# Fitting a nanobody to the helices and strand of a YCII-related protein

Covering helices and an adjoining strand poses a double chemical problem: nonpolar side chains need close packing, while polar groups need hydrogen-bond partners to replace displaced water. A nanobody faced this problem on a YCII-related domain-containing protein from Flaviaesturariibacter. Every structure and binding verdict here came from computation, not measurement.

Target: MFLINLTYRVAPDEVDRHLDAHRVFLERGYADGHFICSGPKAPRTGGIILARGDYDSIMRLIAEDPFYVHSVAEYHLQEFQPTMWAKGFDLTPGPSPGGEG

Starting nanobody: QVQLVESGGSLVQPGGSLRLSCAASGRTSNLVSMGWFRQAPGKEREFVAAIIWIAGAPNYADSAKGRFTLSRDNTKNTVYLQMNSLKPDDTAVYYCAALDRSHPVVFLGDYAYWGQGTQVTVSS

Numbering runs sequentially along each chain, without an antibody scheme. Initially, the binder's CDR2 lay against the target's helices around Met59 and Tyr68, while CDR3 followed the strand around Tyr75. All substitutions were in the binder, and each step was compared with the parent, the best design up to then.

## Step 1: Positions 104 and 106

Changing proline 104 to serine and valine 106 to asparagine, both in CDR3, improved predicted binding. Proline had only grazed the target's His76, whereas serine hydrogen-bonded to His76 and Gln78. Asn106 lost valine's packing on His76, but the binder's Ser102 and His103 gained backbone hydrogen bonds to the target's Tyr55, Gln78 and Glu79. The loop seemed better seated, though neither substitution was tested alone. This became the parent.

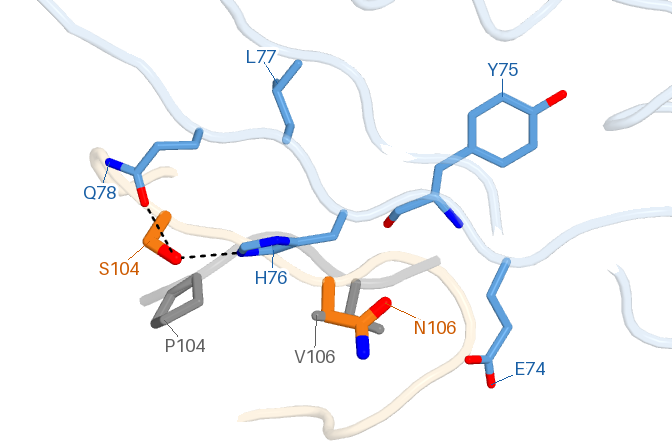
Proline 104 to serine and valine 106 to asparagine beside target Glu74 to Gln78, with old side chains gray, new ones orange and target residues blue. These views use one predicted model apiece and draw its polar contacts as dashes; only those that persist from model to model count as bonds in the text.

## Step 2: Positions 52 and 108

With isoleucine 52 to methionine in CDR2 and leucine 108 to aspartate in CDR3, the design was predicted to bind far worse. No reliable pose emerged. Ile52 had packed on the target's Ile62, Ala63 and Tyr68, and Leu108 on Tyr68. Reshaping one nonpolar contact or putting charge into the other could have been responsible.

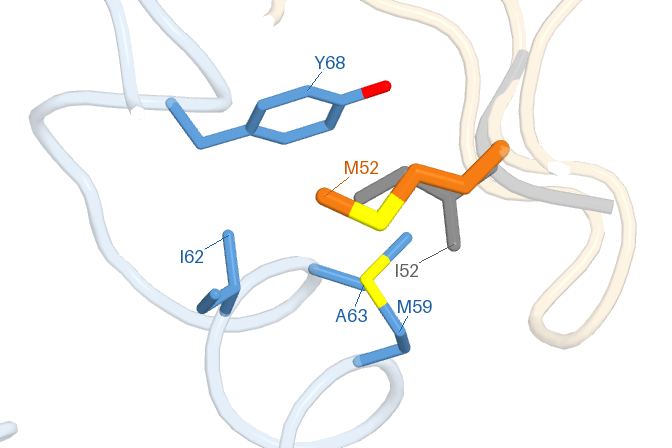
Isoleucine 52 to methionine beside target Met59, Ile62, Ala63 and Tyr68.

## Step 3: Position 104

Serine 104 to tyrosine left predicted binding essentially unchanged. Tyrosine kept the hydrogen bond to the target's His76, lost the one to Gln78, and packed along His76, Leu77 and Gln78, apparently an even trade. The parent kept serine.

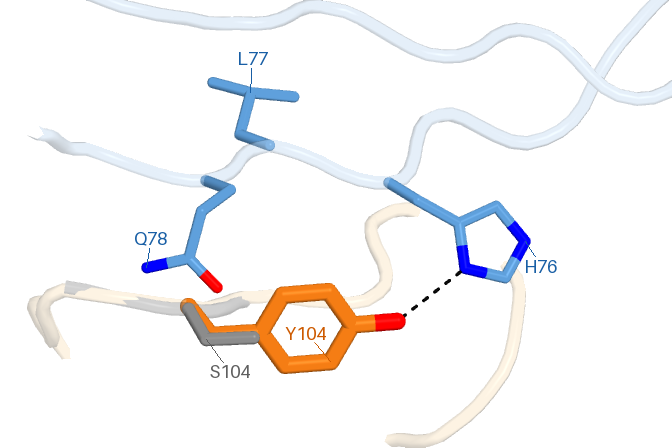
Serine 104 to tyrosine beside target His76, Leu77 and Gln78.

## Step 4: Position 104

The modelled interaction got weaker with serine 104 to glycine. Glycine made no lasting contact, and the backbone hydrogen bonds from the binder's Ser102 and His103 vanished too. A side chain reaching the target's His76, as serine and tyrosine did, probably steadied this stretch.

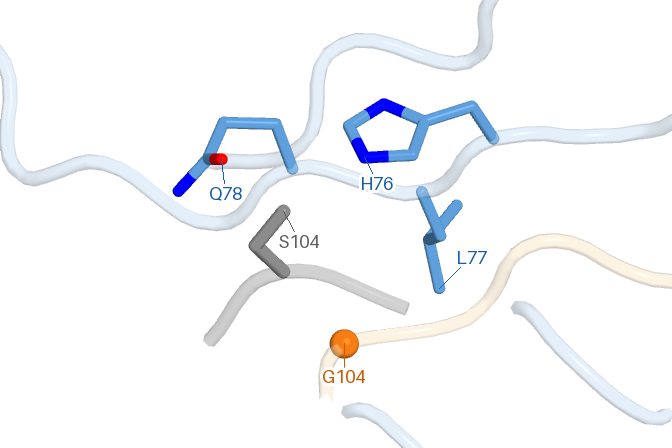
Serine 104 to glycine beside target His76, Leu77 and Gln78.

## Step 5: Positions 51 and 109

Isoleucine 51 to threonine in CDR2, paired with glycine 109 to methionine in CDR3, was predicted to be harmful. Position 51 still only brushed the target's Tyr68, and position 109 swapped a faint contact with Glu74 for one with Arg9. These contacts did not explain the loss.

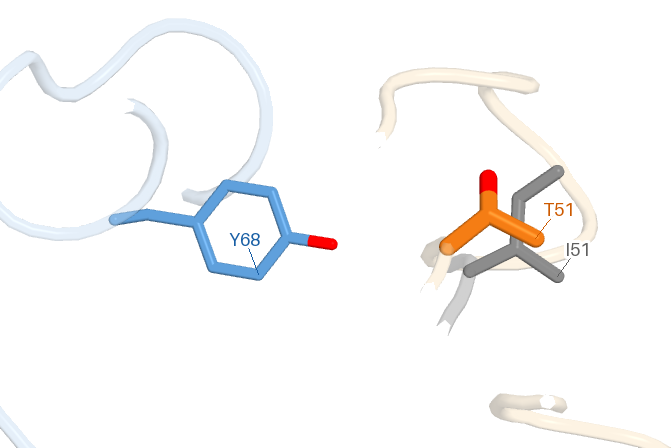
Isoleucine 51 to threonine beside target Tyr68.

## Step 6: Positions 102 and 108

Serine 102 to tryptophan and leucine 108 to tyrosine, both in CDR3, reduced predicted binding. Trp102 lost the backbone hydrogen bond to the target's Tyr55, and Tyr108 left Tyr68 for Arg9, Ala73 and Glu74. The binder's His103 also lost its backbone bonds to the strand. Either large ring might have displaced the loop.

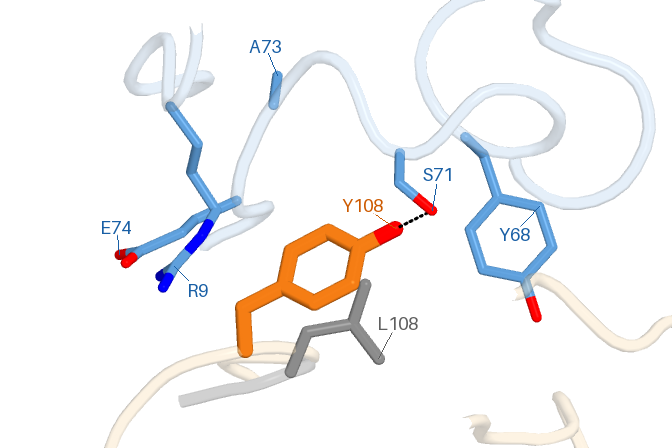
Leucine 108 to tyrosine beside target Arg9, Tyr68, Ser71, Ala73 and Glu74.

## Step 7: Position 102

Serine 102 to histidine was predicted to be harmless, though no gain. The hydrogen bond to the target's Tyr55 persisted, plausibly because it used the binder's backbone and histidine did not disturb it. Serine stayed.

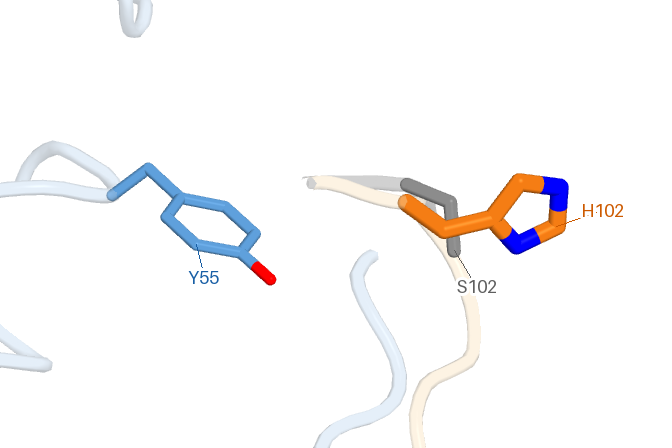
Serine 102 to histidine beside target Tyr55.

## Step 8: Position 106

Predicted binding held level after asparagine 106 to serine. Both small polar residues merely skimmed the target's strand around Tyr75 and His76, so little seemed at stake. The parent was retained.

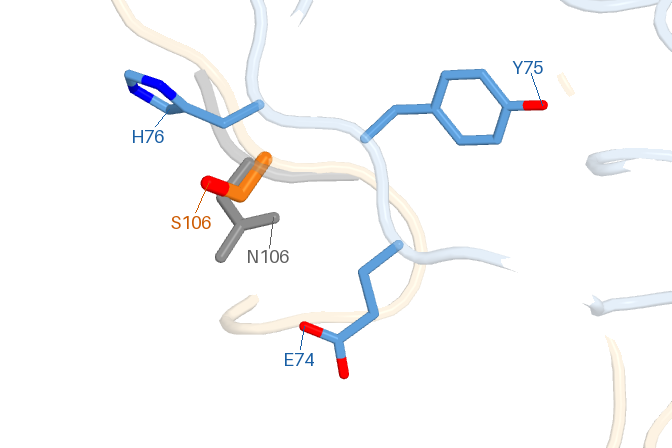
Asparagine 106 to serine beside target Glu74, Tyr75 and His76.

## Step 9: Positions 103 and 105

Histidine 103 to asparagine with valine 105 to isoleucine, in CDR3, made no clear difference to predicted binding. Asn103 gave up histidine's side-chain contacts with the target's Glu79 but kept the backbone bonds to Gln78 and Glu79. Ile105 paired with and packed on Leu77 as valine had. Backbone pairing appeared to matter most here, and neither substitution was adopted.

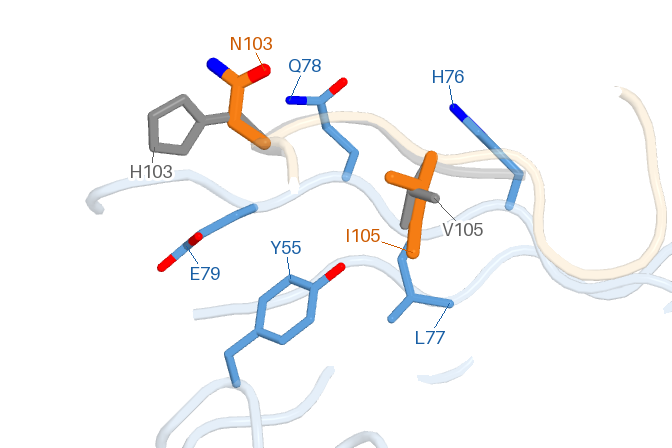
Histidine 103 to asparagine and valine 105 to isoleucine beside target Tyr55 and His76 to Glu79.

## Step 10: Positions 101 and 106

Combining arginine 101 to leucine in CDR3 with asparagine 106 to serine made the modelled interaction much weaker. Leu101 still packed on the target's Tyr55, but the binder's Ser102 lost its bond to that residue, and His103 its side-chain hold on Glu79. Since Ser106 alone had been neutral, losing arginine was the likelier cause, perhaps because its long, charged side chain helped organize the loop.

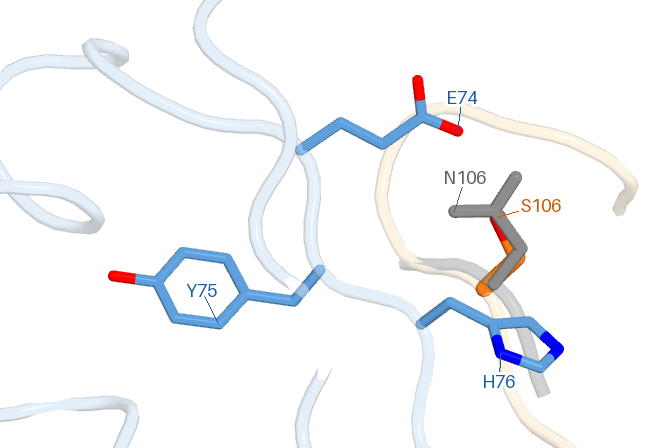
Asparagine 106 to serine beside target Glu74, Tyr75 and His76.

## Step 11: Positions 106 and 107

Asparagine 106 to tyrosine plus phenylalanine 107 to asparagine, in CDR3, sharply reduced predicted binding. The complex could not be modelled with confidence. Phe107 had bridged helix and strand, packing on the target's Met59 and Tyr75 while pairing with Tyr75's backbone. A small amide would replace that ring poorly, although Tyr106 may have contributed.

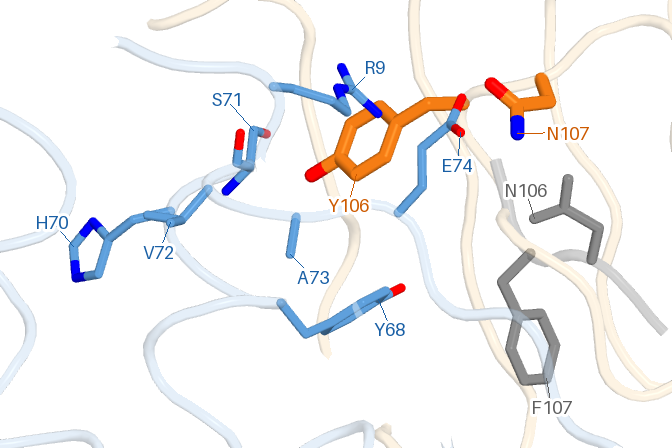
Asparagine 106 to tyrosine and phenylalanine 107 to asparagine, laid onto the parent's pose, beside target Arg9, Tyr68 and His70 to Glu74.

## Step 12: Position 54

The design carrying isoleucine 54 to leucine in CDR2 was predicted to bind worse. Both isomers packed on the target's helical Asp56 and Arg60, so the contacts gave no explanation. Isoleucine's branching near the backbone may have suited the loop better.

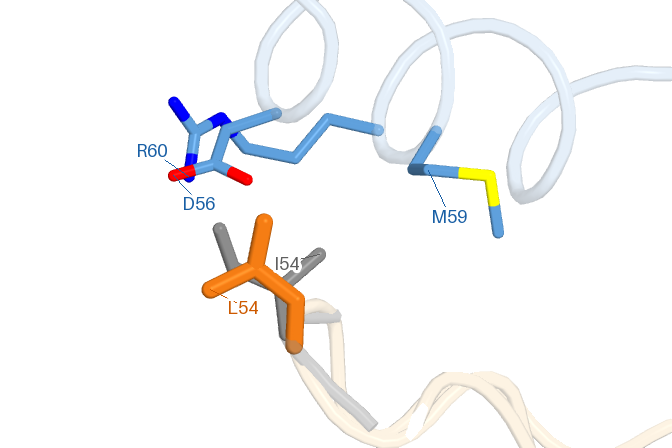
Isoleucine 54 to leucine beside target Asp56, Met59 and Arg60.

## Step 13: Positions 103 and 104

Histidine 103 to glutamine together with serine 104 to glycine weakened the modelled interaction. Both positions let go of the target's strand, and the binder's Ser102 lost its bond to Tyr55. Glycine alone had done similar damage, so glutamine's role remained unclear.

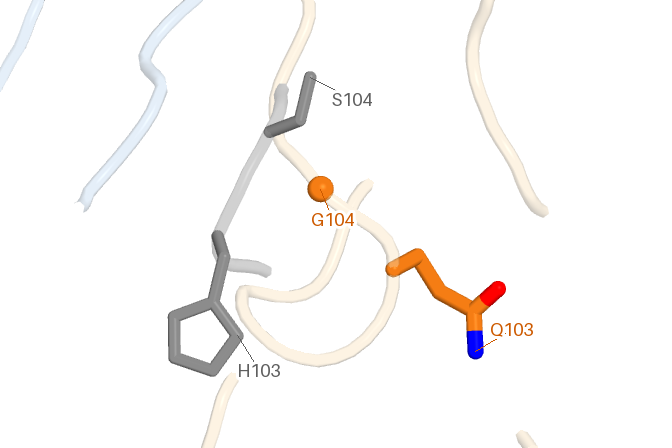
Histidine 103 to glutamine and serine 104 to glycine, with the old binder laid onto the new pose and no target residue near enough to draw.

## Step 14: Positions 51 and 108

Isoleucine 51 to methionine alongside leucine 108 to threonine was predicted to be helpful. Met51 stayed marginal to the interface. Thr108 kept leucine's packing on the target's Tyr68, added packing on Tyr75, and hydrogen-bonded to Arg9 and the Tyr75 backbone. The smaller residue may have fitted better, but Met51 could have helped indirectly. Both entered the new parent.

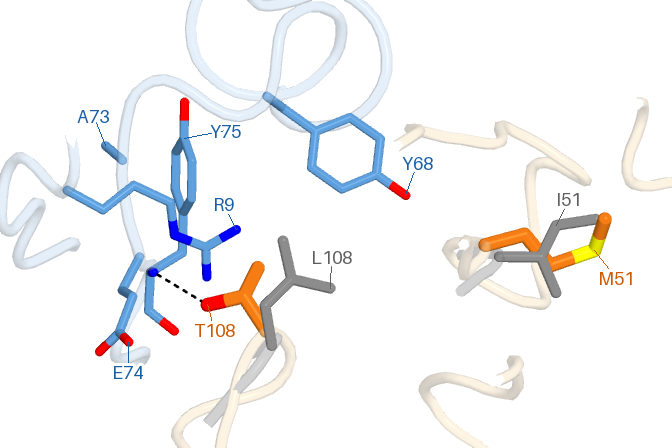
Isoleucine 51 to methionine and leucine 108 to threonine beside target Arg9, Tyr68 and Ala73 to Tyr75.

## Step 15: Position 108

The modelled interaction got stronger with threonine 108 to proline. Proline abandoned threonine's hydrogen bonds and packed on the target's Glu74, so those bonds were evidently dispensable. The binder's Val32 and Val105 regained packing on the target's Tyr55 and Leu77, respectively, though Asn59 lost some hydrogen bonding. Proline's ring may have stiffened the loop in a favorable shape, and it was carried forward.

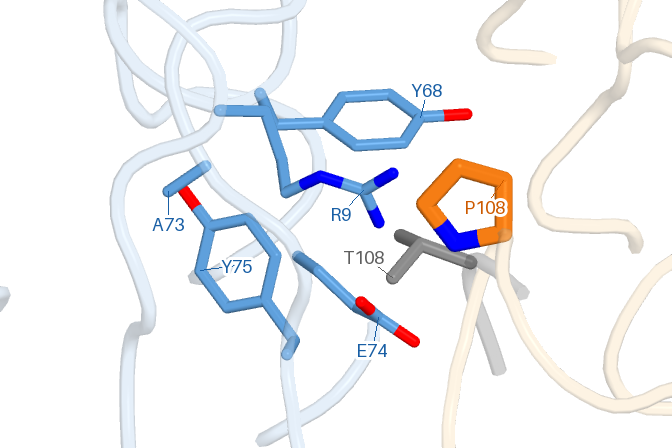
Threonine 108 to proline beside target Arg9, Tyr68 and Ala73 to Tyr75.

## Step 16: Positions 102 and 107

Serine 102 to arginine with phenylalanine 107 to tyrosine was predicted to be very harmful. No dependable pose was found. Phe107 had nestled among the target's Met59, Ile62, Tyr68 and Tyr75, where an added hydroxyl might lack room or a partner. Arg102 could also have disrupted the backbone bond to Tyr55.

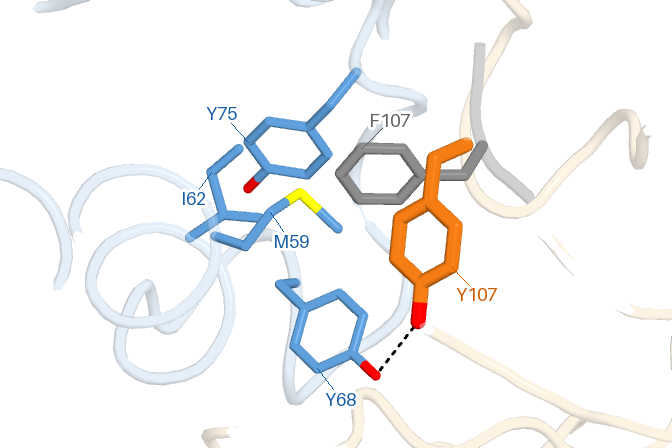
Phenylalanine 107 to tyrosine beside target Met59, Ile62, Tyr68 and Tyr75.

## What the target wanted

The best design came from step 15. It differed from the start by Met51, Ser104, Asn106 and Pro108, and was predicted to bind far better, with a confidently modelled interface.

Final nanobody: QVQLVESGGSLVQPGGSLRLSCAASGRTSNLVSMGWFRQAPGKEREFVAAMIWIAGAPNYADSAKGRFTLSRDNTKNTVYLQMNSLKPDDTAVYYCAALDRSHSVNFPGDYAYWGQGTQVTVSS

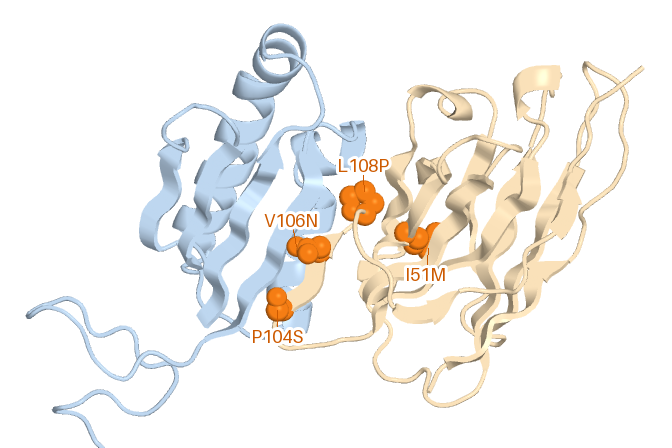
The final complex, with the target pale blue, the binder pale orange and side chains that differ from the start as orange spheres.

The predictions favored nonpolar packing on the target's helices, with the binder's Ile52 and Phe107 around Met59, Ile62 and Tyr68, and Ile54 against Asp56 and Arg60. Binder Arg101 appeared worth keeping beside the target's Tyr55. Along the strand, they favored backbone pairing from binder positions 103, 105 and 107, supported by serine or tyrosine at 104. Small polar residues sufficed at 106, and compact proline did best at 108.

The clearest things to avoid were glycine at 104, leucine at 54 and, probably, leucine at 101. Replacing Ile52 or Phe107, putting aspartate or tyrosine at 108, and putting tryptophan or arginine at 102 also accompanied weaker predicted binding, but only in pairs, leaving individual blame uncertain.